# A nanobody against a carboxymuconolactone decarboxylase-like protein

Our target is a carboxymuconolactone decarboxylase-like domain-containing protein from Pseudomonadota: MKKDESYERGRAMRFDMFGEPGVASLDHADDFSEPLQDLVTRLCFGDVWSRPGLDRKTRSMLTIAILVGQSRPDQLRNHINGALANGVTKEEIREILLHATLYVGLPAGTDSWRHAREALQAADAY

Our starting binder is a nanobody: DVQLVESGGGLVQPGGSLRLSCAASESTFLIFSVAWYRQGPGEQRELVAVILSDGDANYADSVKGRFTISRDNAKNMVYLLMSNLRPEDTAVYYCNRIAGKPWGQGTQVTVSS

This is the structural model for those sequences.
């Protein structure tokens, strides 16, 4: 894996948003998982998340809404922590969930409120 | 291995101001977002403000316009300037990163006449 400027930005952002668990898969990547960790670290966080066209707060809000729609609870919990680290407030998360629930439907939307509560409680931010 | 230590609390009258400090032990602190939390009597701990490594800041609705979070990366310091304080701002204030453990001792702010 190439440890260039994109890598260093991406790793720093993963750690800032998700803590030590957020870089564990990267730091312990084997031959099988290395291409995925390269993609996530360098392209996702190092390049796209770091672009100035949308700030990190806005990107977190978009990511939460997408994950609600995909019904991905583990990723949603992770990105609620990342969103708090990017300056999204509890009140703003509530507004995102309310808005997303209208467009994704009540079953997926309602489930996302429970997962978000759990993540917020774990971050002492509920 | 970054340690965060809170200071600057005290007794202040309603409408007064106070500045809290959060000192970090290492320069790697420069890559972290840092949060101020508070816990009032009988209350759950709540997130008050977050400052990103680049200086962007965001606030809970309850403190917008009254509190300002700032950082001085050269000194490894984060500050919380609290203005127009109200009795409901009475709490122990903590700094930490999001989902960080363990918590420090915190610094007590008491707003009372």
């Amino acid at each position: 894996m190439k440890k260039d400027e994109s890598y260093e930005r991406g790793r720093a952002m993963r750690f800032d948003m998700f803590g030590e668990p957020g870089v564990a898969s990267l730091d312990h990547a084997d031959d099988f998982s290395e291409p995925l960790q390269d993609l996530v670290t360098r392209l996702c966080f190092g390049d796209v998340w770091s672009r100035p066209g949308l700030d990190r707060k806005t990107r977190s809000m978009l990511t939460i809404a997408i994950l609600v729609g995909q019904s991905r609870p583990d990723q949603l919990r992770n990105h609620i922590n990342g969103a708090l680290a990017n300056g999204v407030t509890k009140e703003e998360i509530r507004e995102i969930l309310l808005h997303a629930t209208l467009y994704v439907g009540l079953p997926a939307g309602t489930d996302s409120w429970r997962h978000a509560r759990e993540a917020l409680q774990a971050a002492d931010a509920y | 291995d970054v340690q965060l230590v809170e200071s600057g609390g005290g007794l202040v009258q309603p409408g007064g101001s106070l500045r809290l400090s959060c000192a970090a032990s290492e320069s790697t602190f420069l890559i972290f977002s840092v949060a101020w939390y508070r816990q009032g009597p009988g209350e759950q701990r709540e997130l008050v403000a977050v400052i990103l490594s680049d200086g962007d800041a965001n606030y809970a609705d309850s403190v917008k316009g009254r509190f300002t979070i700032s950082r001085d990366n050269a000194k490894n310091m984060v500050y919380l300037l609290m203005s127009n304080l109200r009795p409901e701002d009475t709490a122990v204030y903590y700094c930490n990163r999001i989902a960080g453990k363990p918590w420090g001792q915190g610094t007590q702010v008491t707003v009372s006449s």

Numbering runs sequentially along each chain, without an antibody scheme. Every structure and binding effect here is inferred by computation, and none is measured.

The site is mostly helical. The binder's CDR1 meets the target's Phe15, Asp16 and Ala85, while CDR2 lies against Lys57, Asn86 and Gly87. CDR3 rests on Asn81, Leu84, Ala85 and Ala123, and joins the framework in contacting Asp124.

Each step makes one swap in the reference, our best design so far.

## CDR1 at the target's Phe15 and Asp16

We begin with S33I, following which the complex is predicted to be far less stable. The binder's Ser33 hydrogen-bonds to the target's Asp16 and to the backbone of Ala85. Isoleucine gives no reliable pose, perhaps because its branched side chain needs too much room.

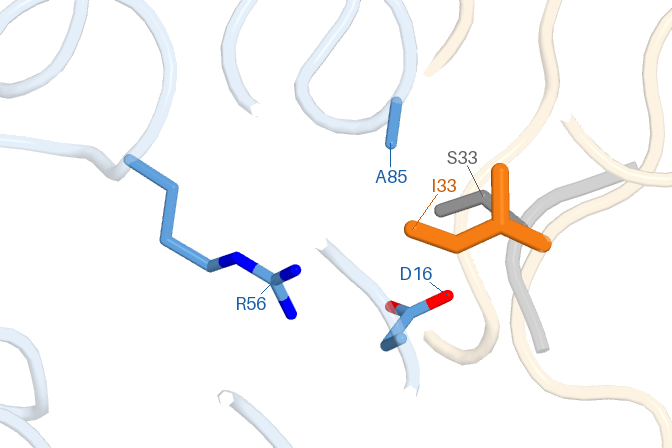
S33I overlaid on the earlier pose, with the old side chain gray, the new one orange, and the target's Asp16, Arg56 and Ala85 blue. In every panel, a dashed line is a polar contact in that particular model; the description keeps to bonds found in a majority of the models.

Within the binder, the S33F change sharply decreases predicted affinity. A large ring replaces the small serine between the target's Asp16 and Ala85, and the placement becomes uncertain. Crowding is again a reasonable guess.

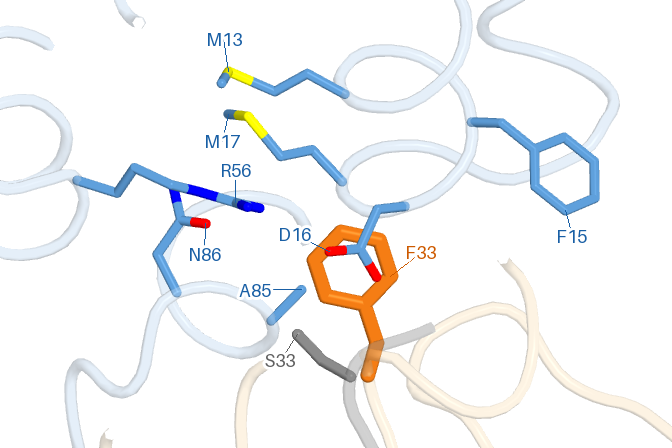
S33F overlaid on the earlier pose, with target residues including Phe15, Asp16 and Ala85.

According to the prediction, I31D makes the binder much worse at holding the target. The binder's Ile31 only grazes the target's Phe15 and Asp16, yet aspartate leaves no convincing pose. A negative charge probably sits poorly beside an aromatic ring and another acid.

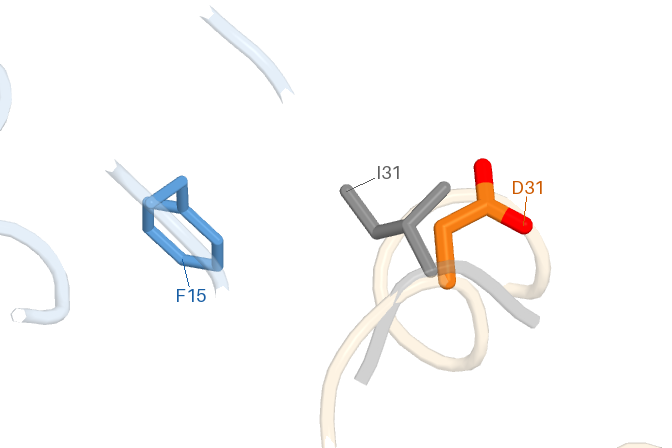
I31D beside the target's Phe15.

## CDR3 at the target's Asn81 and Ala123

Under I98P, the predicted affinity moves downward. The binder's Ile98 lies against the target's Asn81, Leu84 and Ala85, whereas the proline variant cannot be placed with confidence. Proline offers less nonpolar reach and restricts the backbone, and either could matter.

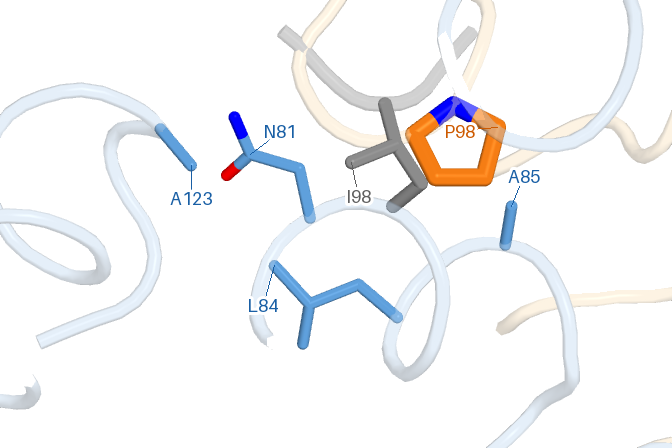
I98P with the target's Asn81, Leu84, Ala85 and Ala123.

The way I read the prediction, A99I is a large loss for binding. The binder's Ala99 rests on the target's Ala123. Isoleucine yields no dependable arrangement, which suggests little room beyond a methyl group.

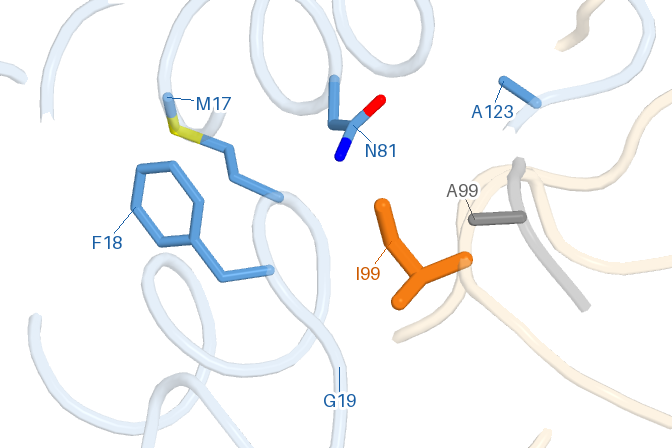
A99I with target residues including Phe18, Asn81 and Ala123.

We evaluate A99Y for its effect on binding, and the computed call is strongly unfavorable. Tyrosine also leaves the pose in doubt, consistent with a tight fit against the target's Ala123.

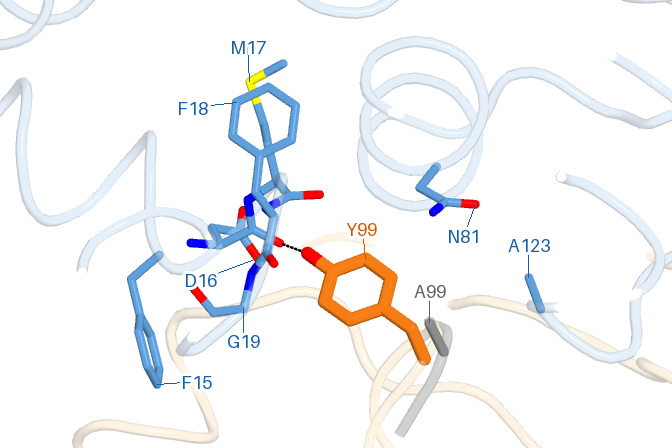
A99Y with target residues including Phe18, Gly19, Asn81 and Ala123.

## CDR2 and the region around the target's Ala85

Following Y59N, the modelled complex is about equally stable. Both side chains merely brush the target's Thr89, so this position seems peripheral. Elsewhere, the binder's Asp1 comes near the target's like-charged Glu20. The starting design remains the reference.

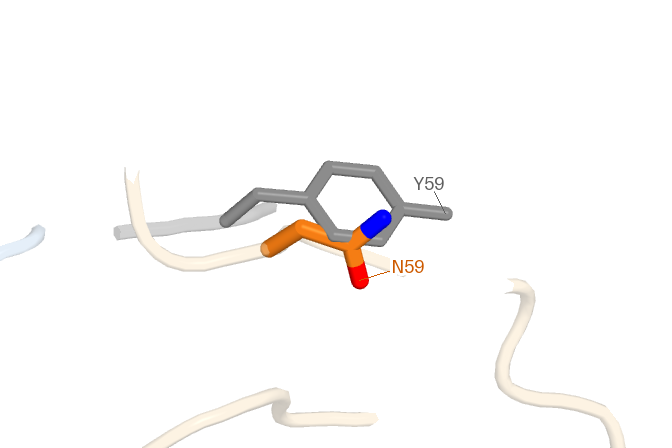
Y59N, with no target residue near enough to draw.

Within the binder, the S33A change increases predicted affinity. Alanine gives up serine's side-chain hydrogen bonds and the contact with the target's Ala85, but keeps a backbone hydrogen bond to Asp16 and nestles against that residue. The binder's Arg97 now meets the target's Pro21, and its Lys101 hydrogen-bonds to the backbone of Ala122, although Asp1 again approaches Glu20.

I infer that smallness matters more here than the hydroxyl, perhaps by letting the interface settle. S33A joins the reference.

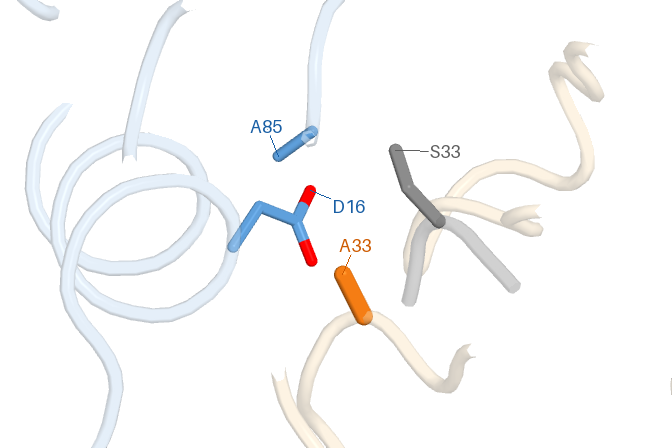
S33A with the target's Asp16 and Ala85.

According to the prediction, L52Q makes the binder better at holding the target. In the reference, the binder's Leu52 touches the target's Asp16 and Ala85. Glutamine instead hydrogen-bonds to Arg56 and the backbone of Asn86, so an amide plausibly suits this polar spot better.

The binder's Ala33 also gains a backbone-to-backbone hydrogen bond with the target's Asp16 and a contact with Ala85, while its Asn58 loses a hydrogen bond to Ala85's backbone. The reference becomes S33A/L52Q.

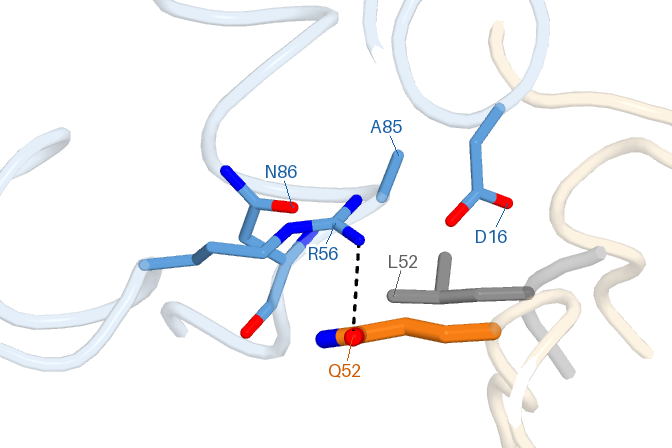
L52Q with the target's Asp16, Arg56, Ala85 and Asn86.

## CDR1 and CDR3 at the target's Phe15, Leu84 and Pro21

Under I31D, now tried in this reference, predicted affinity moves steeply downward. The binder's Ile31 here lies against the target's Phe15. Aspartate again gives no trustworthy pose, probably because it trades a nonpolar contact for a charge.

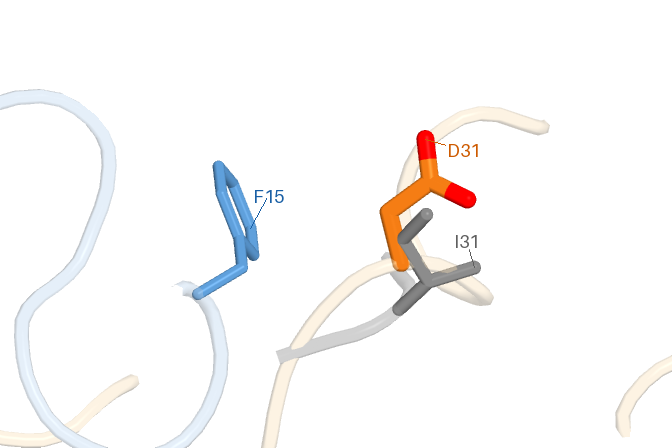
I31D beside the target's Phe15.

As I see it, I98L is a large predicted loss for binding. Leucine is as hydrophobic as isoleucine, yet the fit against the target's Asn81, Leu84 and Ala85 gives way to an uncertain placement. Together with proline, this suggests that isoleucine's particular shape matters.

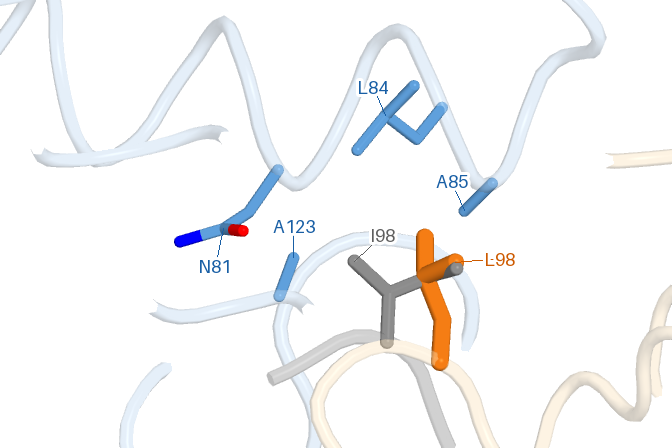
I98L with the target's Asn81, Leu84, Ala85 and Ala123.

We evaluate I31R, and the computed call on binding is strongly unfavorable. Where isoleucine sits against the target's Phe15, arginine only skims Phe15 and Asp16. With both charges faring badly, the position appears to favor a nonpolar residue.

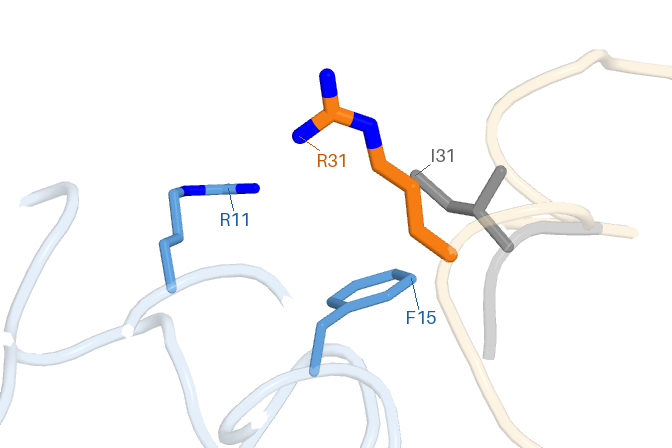
I31R with the target's Arg11 and Phe15.

Following R97Y, the complex is expected to be much less stable. The binder's Arg97 leans on the target's Pro21. Rings often stack well on proline, but this variant has no reliable pose.

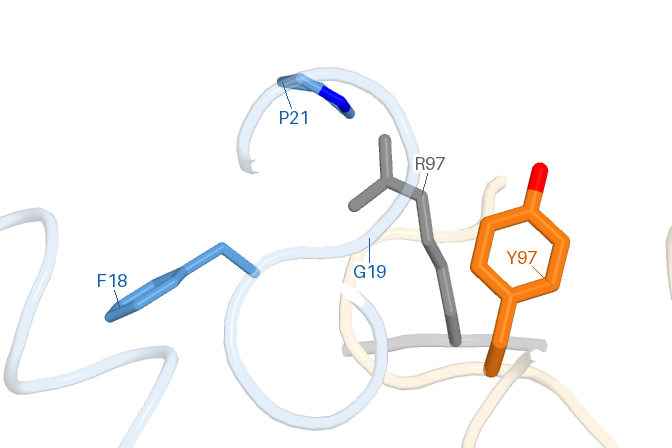
R97Y with the target's Phe18, Gly19 and Pro21.

Within the binder, the R97M change greatly decreases predicted affinity. Methionine keeps a long, flexible chain to offer the target's Pro21, yet the placement is again doubtful. Arginine's charged tip may therefore matter, though its one contact does not show why.

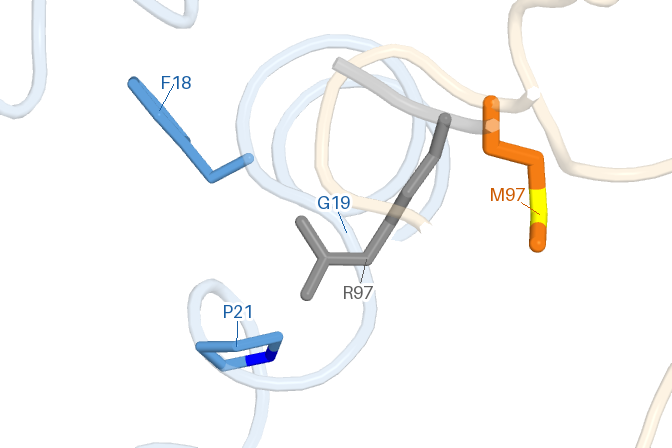
R97M with the target's Phe18, Gly19 and Pro21.

## The loops around the target's Asp16 and Asn86

According to the prediction, N58Y makes the binder worse at holding the target. Tyrosine keeps asparagine's contact with the target's Gly87 and adds Asn86. The binder's Gln52, however, trades its hydrogen bond to Asn86's backbone for bonds to that residue's side chain and Ala85's backbone.

The binder's Ala33 also loses its backbone-to-backbone bond with Asp16 and its contact with Ala85. The ring seems to gain local contact at the expense of the central fit.

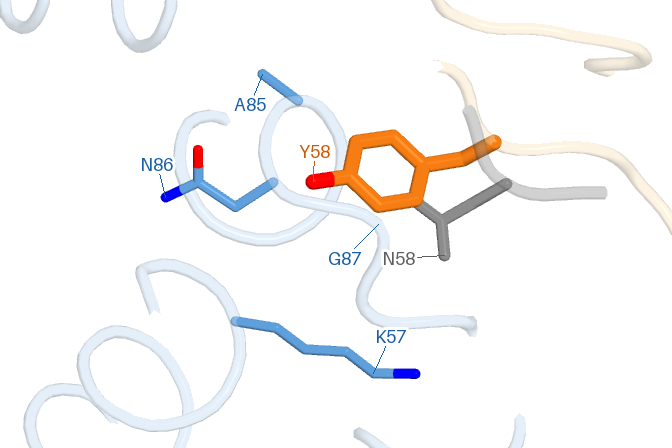
N58Y with the target's Lys57, Ala85, Asn86 and Gly87.

Under R97H, modelled affinity moves far downward, with no convincing pose. Histidine is shorter than arginine and mostly uncharged. Like tyrosine and methionine, it may lack the combination of reach and charge needed near the target's Pro21.

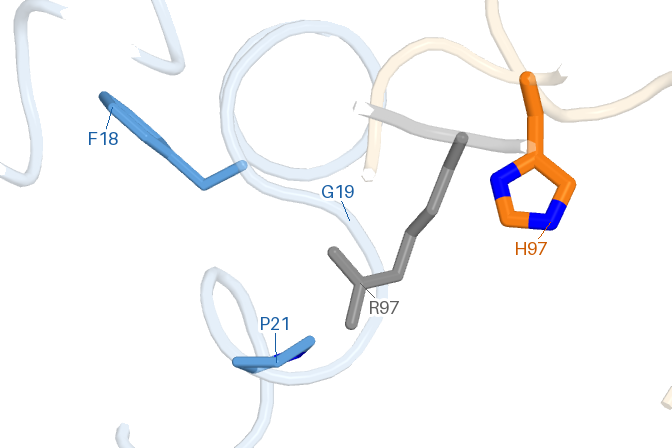
R97H with the target's Phe18, Gly19 and Pro21.

The way I read the model, Q52E is a large loss for binding. Glutamine hydrogen-bonds to the target's Arg56 and Asn86 backbone, while glutamate leaves the arrangement unresolved. We might expect a salt bridge to Arg56, but glutamate cannot donate a hydrogen bond and may be repelled by the target's nearby Asp16.

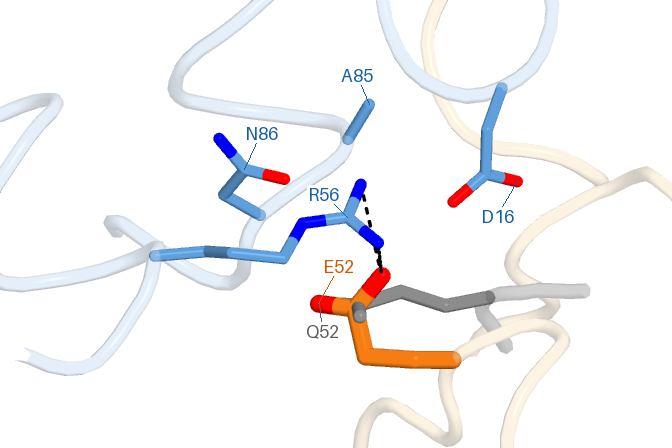
Q52E with the target's Asp16, Arg56, Ala85 and Asn86.

We evaluate I31L for its effect on binding, and the computed call is favorable. Leucine lies against the target's Phe15 just as isoleucine does, and the binder's Ala33 loses its packing against Asp16. These contacts do not explain the gain, though leucine's shape may suit the ring better. I31L enters the reference.

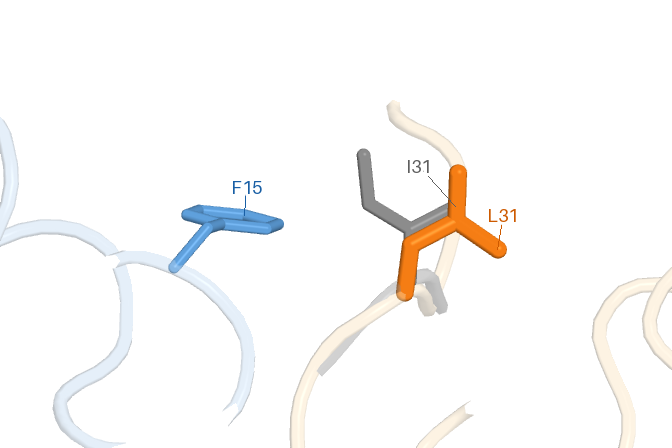
I31L beside the target's Phe15.

Following A33N, the complex is predicted to be far less stable. The binder's Ala33 hydrogen-bonds to the target's Asp16 through its backbone and touches Ala85, but asparagine gives no dependable pose. Since this polar residue fares as badly as isoleucine and phenylalanine, size is the likely obstacle.

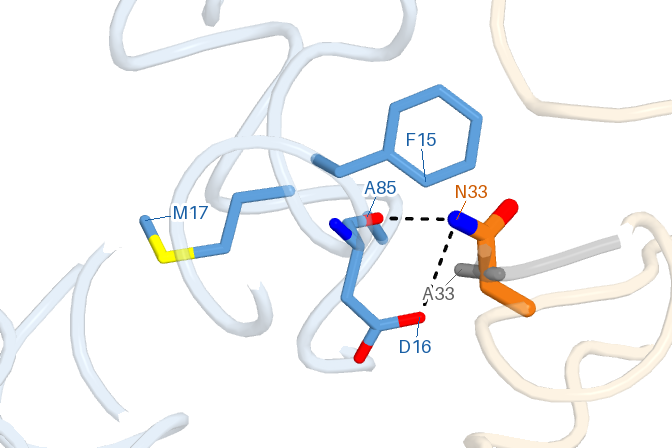
A33N with the target's Phe15, Asp16, Met17 and Ala85.

## The whole interface

The best design is I31L/S33A/L52Q, with a confidently modelled interface and far better predicted binding than the start.

Its sequence is: DVQLVESGGGLVQPGGSLRLSCAASESTFLLFAVAWYRQGPGEQRELVAVIQSDGDANYADSVKGRFTISRDNAKNMVYLLMSNLRPEDTAVYYCNRIAGKPWGQGTQVTVSS

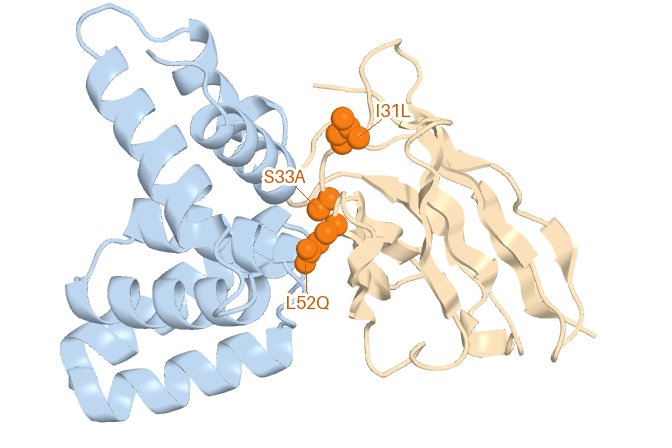
The final complex, with the target pale blue, the binder pale orange, and the side chains that differ from the start as orange spheres.

So what does this target want? The predictions favor a nonpolar residue at binder position 31, with leucine the best tried, joining Phe32 against the target's Phe15. At 33 they favor alanine, whose backbone bonds to the target's Asp16, as does the binder's Ser53. At 52 they favor a neutral amide, which in the final model bonds to the target's Asn86 backbone but no longer to Arg56.

In CDR3, they favor keeping Arg97 on the target's Pro21, Ile98 on Asn81, Leu84 and Ala85, and the small Ala99 on Ala123. The binder's Tyr37, Lys101 and Trp103 hold the target's Ala122 to Asp124 stretch, including a salt bridge from Lys101 to Asp124, though no step tests them.

The predictions disfavor bulk at binder positions 33 and 99, charge at 31, an acid at 52, tyrosine at 58, and every replacement tried at 97 and 98, even the seemingly conservative leucine at 98.